Interviewer: The target is a Peptidase S74 domain-containing protein from Luteibacter.

Target sequence: MAIADERLMSNLREMTDCLPCVKALKPLRVFDKTTGRETIAIGAAASQACIPELISSGADGFQRLDYELLTVRLIGAVKTLADQVEALQAQVQGGGGTA

Starting binder: MSLKDIMKELIDAASAMDEAVNGDDDDESGLKKILKKIAKKAKKTIEKIVDKADKADEKGDESYETILRKLAVNIIAVAAKTSKELDALKKAIS

In silico complex, binder last:
């Protein structure tokens, strides 16, 4: 069970730039050997490089991805896009306005 | 964090994006019109993605992990596309 109460945390740092890592993730269309079906997945190698906490190794030696934690990062990425829209809107309106 | 919580947070973030660019101006700037279209399209796309996940959850034909995986893949795609569009607009302004 993941912690959420800040009183149980230390060294809190805001993750203000989730978008570059999210853009580096590799959505793939794959054949899932364990089910015998085609499906969509996120490649572990790109995930390990950018957001290593998403990846764990099971006792079988296969890597797994934490899709719940990934979704938290995706919420942050969309919030970053909202911030970029706000900044661009201000620039389009004249940027250097005074008085 | 439940699936319902995730869906709510995604919708709230997408709504914030659209709200950041108010639509009460006259069409004074073509660049502002482009920005408004980018934000609205991204919001609508995210809403469709979330609605699809919500319907899959209600139907019960897919596992929770599969619903999250499909949601994640589609959100990554729209985020990357929207970011590219915003980067292009930023370059045009500078």
């Amino acid at each position: 069970m993941a912690i959420a109460d800040e009183r149980l945390m230390s060294n809190l740092r805001e993750m203000t730039d989730c978008l570059p890592c999210v853009k580096a993730l590799k959505p793939l269309r794959v054949f899932d050997k364990t089910t015998g079906r085609e499906t969509i997945a996120i490649g572990a190698a790109a995930s390990q490089a950018c957001i290593p906490e998403l990846i764990s190794s099971g006792a079988d030696g296969f890597q797994r991805l934490d899709y719940e934690l990934l979704t938290v990062r995706l919420i942050g990425a969309v919030k970053t896009l909202a911030d970029q829209v706000e900044a661009l809107q201000a620039q389009v309106q004249g940027g250097g306005g005074t008085a | 964090m439940s699936l319902k919580d995730i869906m709510k947070e995604l919708i709230d973030a997408a709504s914030a994006m659209d709200e950041a660019v108010n639509g009460d101006d006259d069409d004074e700037s073509g660049l502002k019109k482009i920005l408004k279209k980018i934000a609205k399209k991204a919001k609508k796309t995210i809403e469709k993605i979330v609605d699809k996940a919500d319907k899959a959850d209600e139907k019960g034909d897919e596992s929770y992990e599969t619903i999250l995986r499909k949601l994640a893949v589609n959100i990554i795609a729209v985020a990357a596309k929207t970011s590219k569009e915003l980067d292009a607009l930023k370059k045009a302004i500078s």

Designer: All structures and outcomes here are computed predictions, untested by experiment.

Interviewer: The first candidate is E65M+S83A, in binder helix 3. E65 grazes target Y67, while S83 contacts target L19 and hydrogen-bonds to K23. Which way does predicted binding move?

Designer: It stays put. M65 finds no steady partner, and A83 still rests against target L19 and K23, so the hydrogen bond seems dispensable.

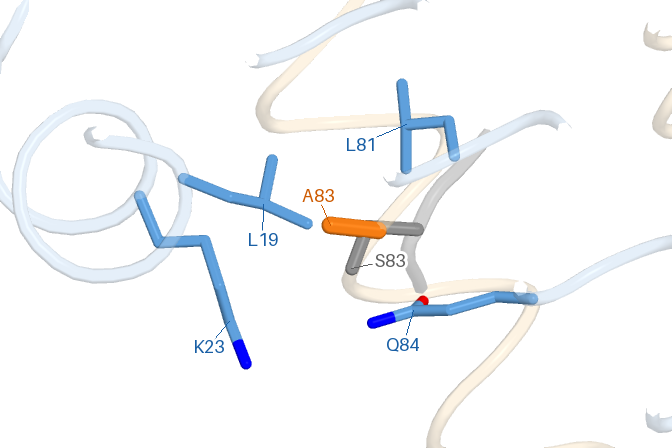
S83A beside target L19 and K23, with the old side chain gray, the new one orange and target residues blue. These views use one predicted model apiece and draw its polar contacts as dashes; the text goes by what most predictions agree on, which may be fewer bonds.

Interviewer: A79, in helix 3, brushes target L19 and L81. How does A79D affect the computed favourability of binding?

Designer: It is unaffected. D79 meets target L81, while binder M1 leaves target I75. The contacts don't explain why a charge is tolerated among these leucines.

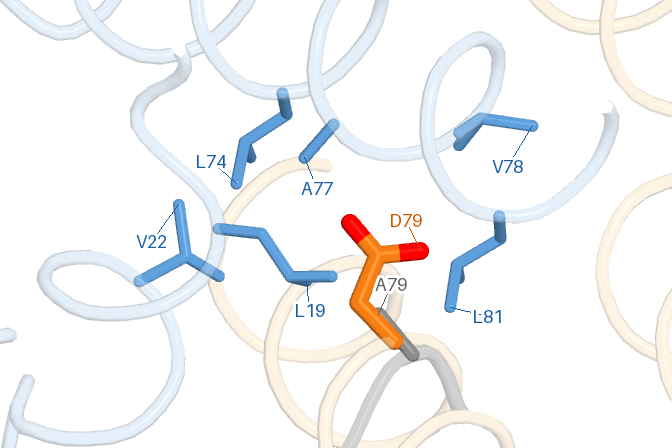
A79D among target L19, V22, L74 and L81.

Interviewer: A16, in helix 1, skims target A82. What affinity change is expected for A16K?

Designer: None to speak of. Lysine also only skims it, suggesting a peripheral position.

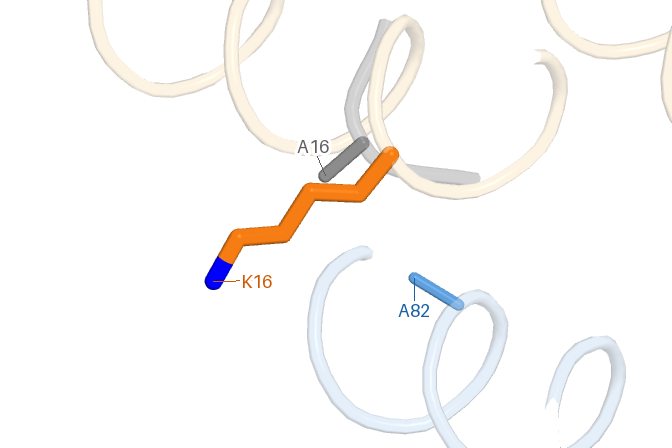
A16K near target A82.

Interviewer: L35, in helix 2, lies against target V85, L88 and Q89, and K90, in helix 3, against L88. Is L35I+K90F predicted to beat the running best?

Designer: No, they're on par. I35 loses target V85, while F90 adds Q84 and A87, so the changes may offset each other.

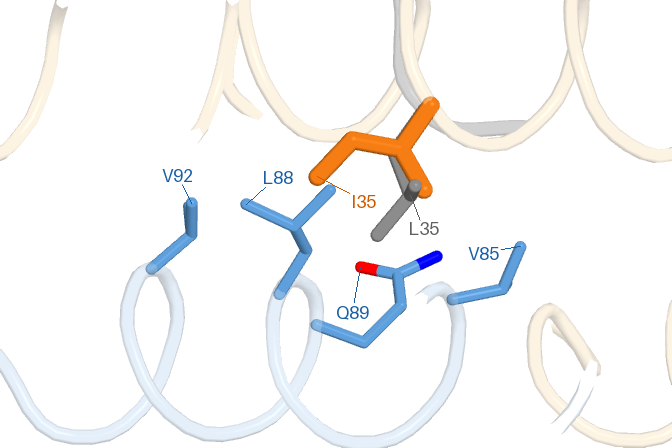
L35I with target V85, L88 and Q89.

Interviewer: In helix 3, A72 touches target L70, and I75 touches target L74. Describe the predicted affinity after A72W+I75M.

Designer: It falls. M75 keeps its partner, and W72 adds target Y67, L74 and a hydrogen bond to T71. But binder L68 and R69 lose contacts, so the added bulk may disturb the helix's seating.

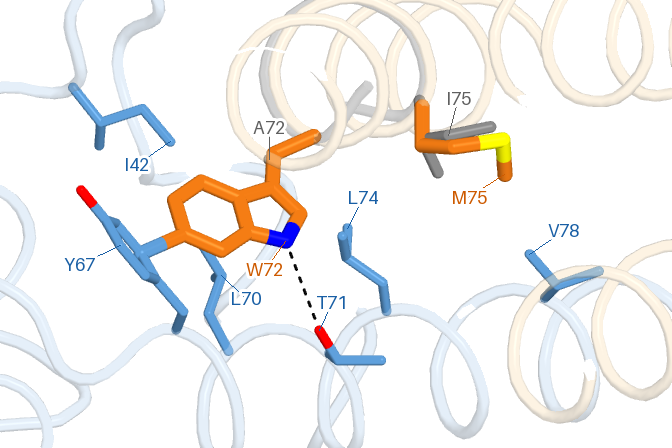
A72W+I75M with target Y67, L70, T71 and L74.

Interviewer: On that helix, R69 hydrogen-bonds to target T39 and the I40 backbone, T82 touches target L81, and S83 meets target L19 and K23. Is R69W+T82F+S83W a predicted gain, loss or neutral?

Designer: A loss. The rings make contacts, but the hydrogen bonds to target T39 and K23 go, and binder A39 and I46 disengage. Crowding is plausible, though no single mutation can be blamed.

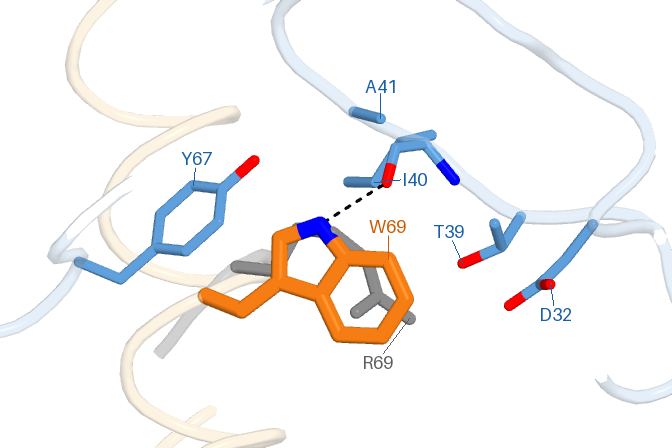
R69W beside target T39, I40 and Y67.

Interviewer: I46, in helix 2, contacts target V78, and D87, in helix 3, forms a salt bridge with target K23. Where does I46V+D87S send predicted binding?

Designer: It stays level. Both contacts disappear, so neither seems essential, though a new salt bridge between binder E65 and target R64 may compensate.

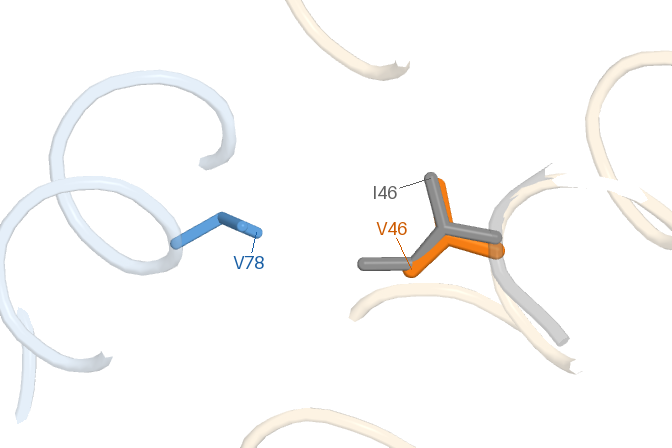
I46V near target V78.

Interviewer: E9, in helix 1, touches target I75 and pairs with K79. Loop residue D24 has no steady partner, and L68, in helix 3, contacts target Y67 and E68. How does E9Q+D24K+L68A affect computed favourability?

Designer: It goes up, making this the running best. Q9 keeps target I75 without the salt bridge, K24 stays unengaged, and A68 keeps only target Y67. Binder I6 gains target V72, and binder L71 gains T71. Trimming L68 may let the helices settle, but the credit can't be divided.

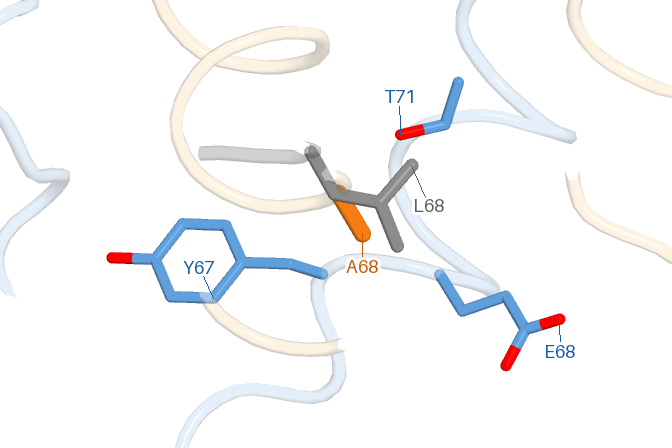
L68A beside target Y67, E68 and T71.

Interviewer: L3, in helix 1, grazes target E68, L35 covers target V85, L88 and Q89, and K90 touches target L88. What change is expected from L3V+L35A+K90V?

Designer: A decrease in predicted affinity. V3 and V90 make only glancing contact, and A35 has no steady partner. Since isoleucine was tolerated at 35, losing hydrophobic reach there is a likely cause.

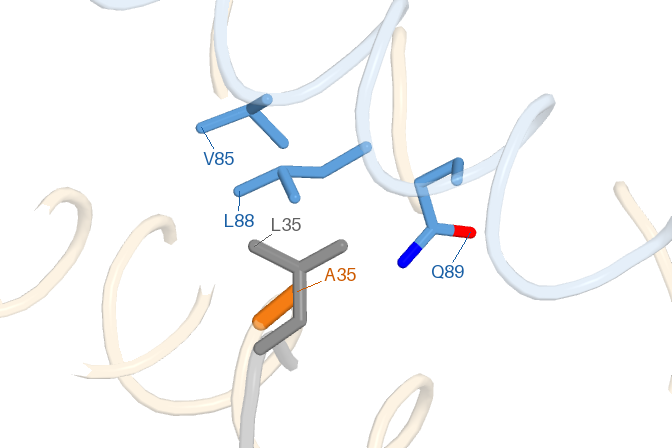
L35A opposite target V85, L88 and Q89.

Interviewer: K32, in helix 2, now rests on target V92. Is K32E a better predicted binder?

Designer: No, they're on par. Glutamate keeps that contact and hydrogen-bonds to target Q93. The sign of the charge seems unimportant here.

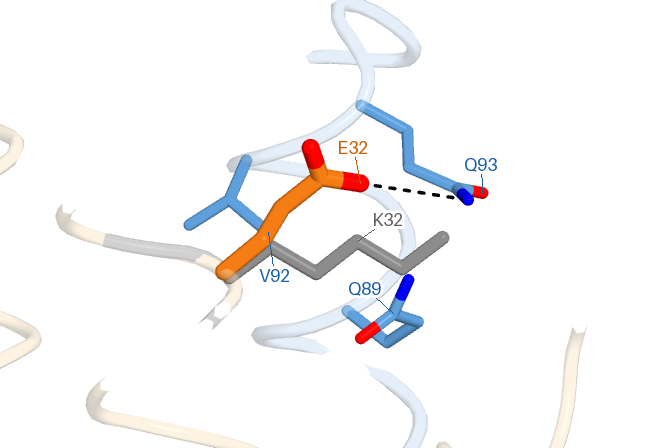
K32E with target V92 and Q93.

Interviewer: R69 hydrogen-bonds to target T39 and the I40 backbone, and A79 brushes target V22 and L81. What does R69Q+A79G do to predicted affinity?

Designer: It holds steady. G79 grazes target L81. Q69 loses the bond to target T39 but keeps the backbone bond and touches Y67, which apparently suffices.

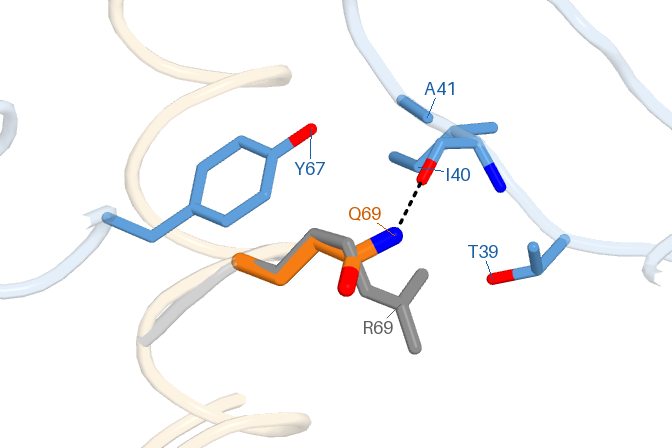
R69Q with target T39, I40 and Y67.

Interviewer: In helix 1, I6 contacts target T71 and V72, and V21 skims target V85 and Q89. Label the prediction for I6R+V21A.

Designer: Gain, and it becomes the running best. R6 keeps both partners, adds target I75 and forms a salt bridge with E68. Arginine's long stem and charged tip plausibly suit this mixed surface. A21 still only skims, but binder A20 gains target V85, so either mutation could contribute.

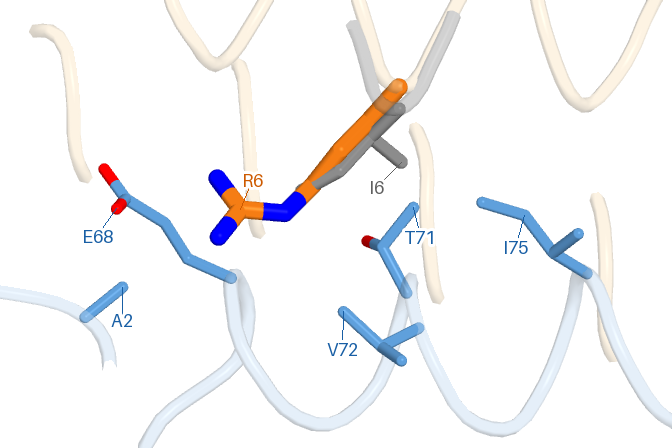
I6R with target E68, T71, V72 and I75.

Interviewer: K32 and I93, in helices 2 and 3, touch target V92, while A80, in helix 3, grazes target K23. Which way does K32F+A80R+I93V move predicted binding?

Designer: Neither way. F32 keeps its partner, V93 shifts to target Q91, and R80 meets target K23 and P27 and bonds to the L25 backbone. Binder S83 loses target L19, perhaps offsetting those additions.

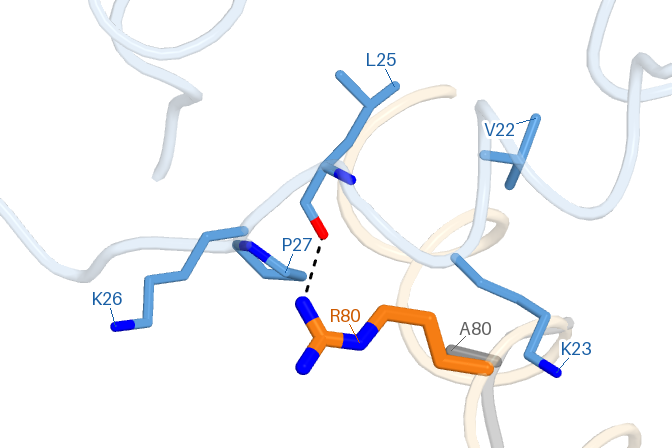
A80R beside target K23, L25 and P27.

Interviewer: I76, in helix 3, sits among target V22, L25, P27, I42 and L74. How does I76T affect computed favourability?

Designer: It goes up, and T76 joins the running best. Threonine keeps only target L25 and I42, but binder V73 regains target I42, binder A77 meets target P27, and binder Y64 hydrogen-bonds to target E68. The smaller side chain probably lets its neighbours seat better.

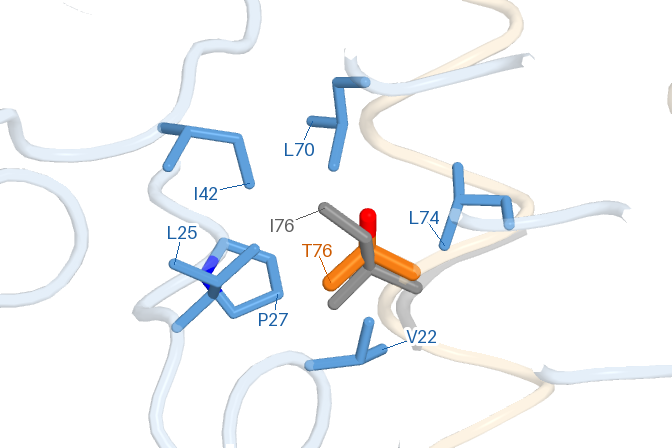
I76T among target L25, P27, I42 and L74.

Interviewer: In helix 2, K32 touches target V92, and I46 touches target V78. What affinity change is expected for K32L+I46H?

Designer: A large decrease, with no reliable binding pose predicted. Position 32 has accepted glutamate and phenylalanine, so suspicion falls on H46. Its polar ring may fit a hydrophobic site poorly, where valine was tolerated.

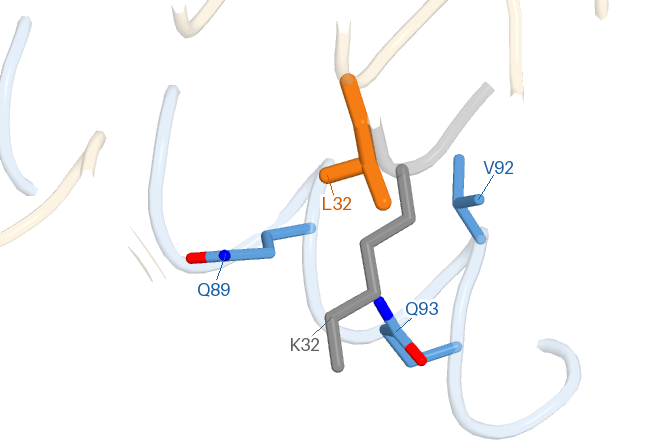
K32L near target Q89, V92 and Q93.

Interviewer: Loop residue S29 grazes target V92, and L71, in helix 3, grazes target T71. Is S29D+L71F predicted to bind better?

Designer: No, about equally. D29 remains marginal. F71 sits against target T71 and binder L10 gains target V78, but these additions seem to matter little.

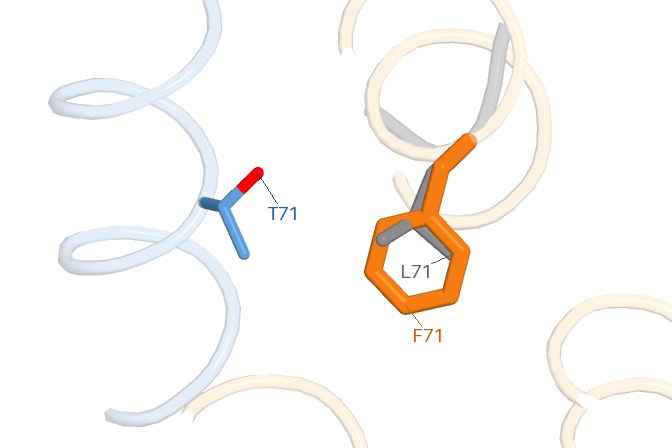
L71F beside target T71.

Interviewer: M17, in helix 1, nestles against target L81, A82 and V85. Describe the predicted affinity with M17Y.

Designer: It falls. Tyrosine keeps those partners and adds target V78, but binder R6 loses target I75. A rigid ring with a hydroxyl probably fits this nonpolar patch less well than flexible methionine.

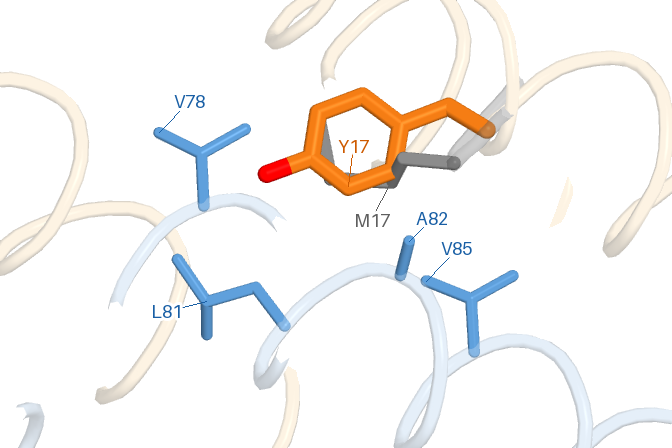
M17Y with target V78, L81, A82 and V85.

Interviewer: A20, in helix 1, touches target V85 and E86, K24 has no steady partner, and Y64, in helix 3, hydrogen-bonds to target E68. Is A20H+K24S+Y64N a predicted gain, loss or neutral?

Designer: Neutral. H20 adds a hydrogen bond to the target's A82 backbone, S24 stays free, and N64 lets go. One bond may make up for the other.

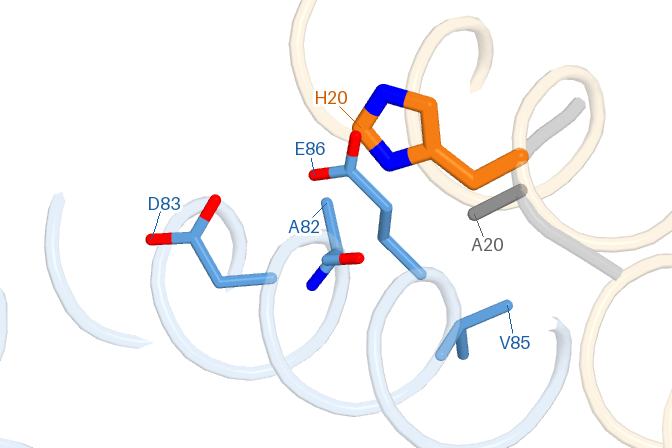
A20H with target A82, V85 and E86.

Interviewer: M17 covers target L81, A82 and V85, and N74, in helix 3, brushes target I40. Where does M17Q+N74F send predicted binding?

Designer: Sharply downward. Q17 leaves its patch and only grazes target V78, F74 has no steady partner, and binder R6 and Y64 lose contacts. A polar amide likely suits that patch badly, though F74 may share the blame.

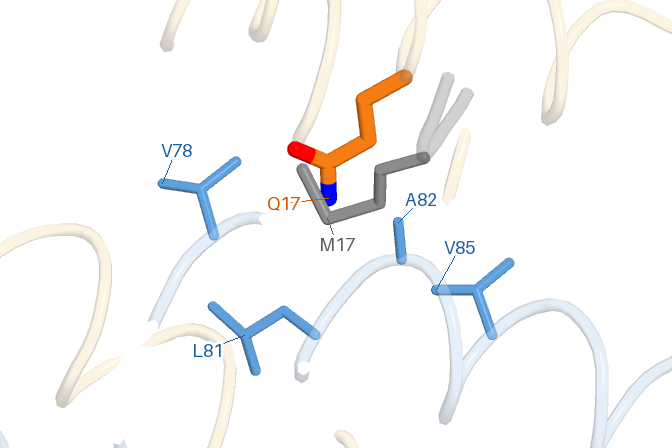
M17Q near target V78, L81, A82 and V85.

Interviewer: Which design is best overall?

Designer: The one carrying I6R+E9Q+V21A+D24K+L68A+I76T. It is predicted to bind far better than the start, with a confidently modelled interface.

Final sequence: MSLKDRMKQLIDAASAMDEAANGKDDDESGLKKILKKIAKKAKKTIEKIVDKADKADEKGDESYETIARKLAVNITAVAAKTSKELDALKKAIS

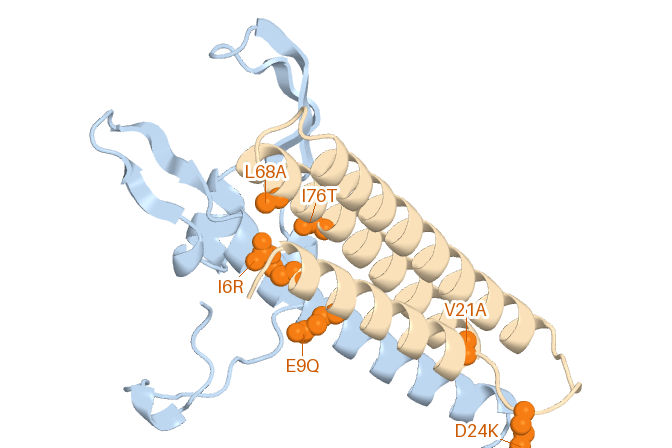
The final complex, with the target pale blue, the binder pale orange and side chains that differ from the start as orange spheres.

Interviewer: What does this target want from a binder?

Designer: The predictions favor hydrophobic coverage of the target's helical stretch from I75 to V92: flexible methionine at binder position 17, leucine or isoleucine at 35, and an aliphatic residue at 46. They also favor arginine at 6, reaching target E68, although it arrived with another mutation.

Along helix 3, they favor modest side chains. Threonine at 76, facing target L25 and I42, is the clearest case, with alanine at 68 and 72 supported only by combined mutations. Arginine or glutamine at 69 can bond to the target's I40 backbone, while binder positions 16 and 32 look permissive.

The predictions argue against tyrosine at 17 and, less certainly, glutamine there, alanine at 35, histidine at 46, and tryptophan at 69, 72 or 83. Extra contacts from a bigger side chain seem to help little if its neighbours lose their fit.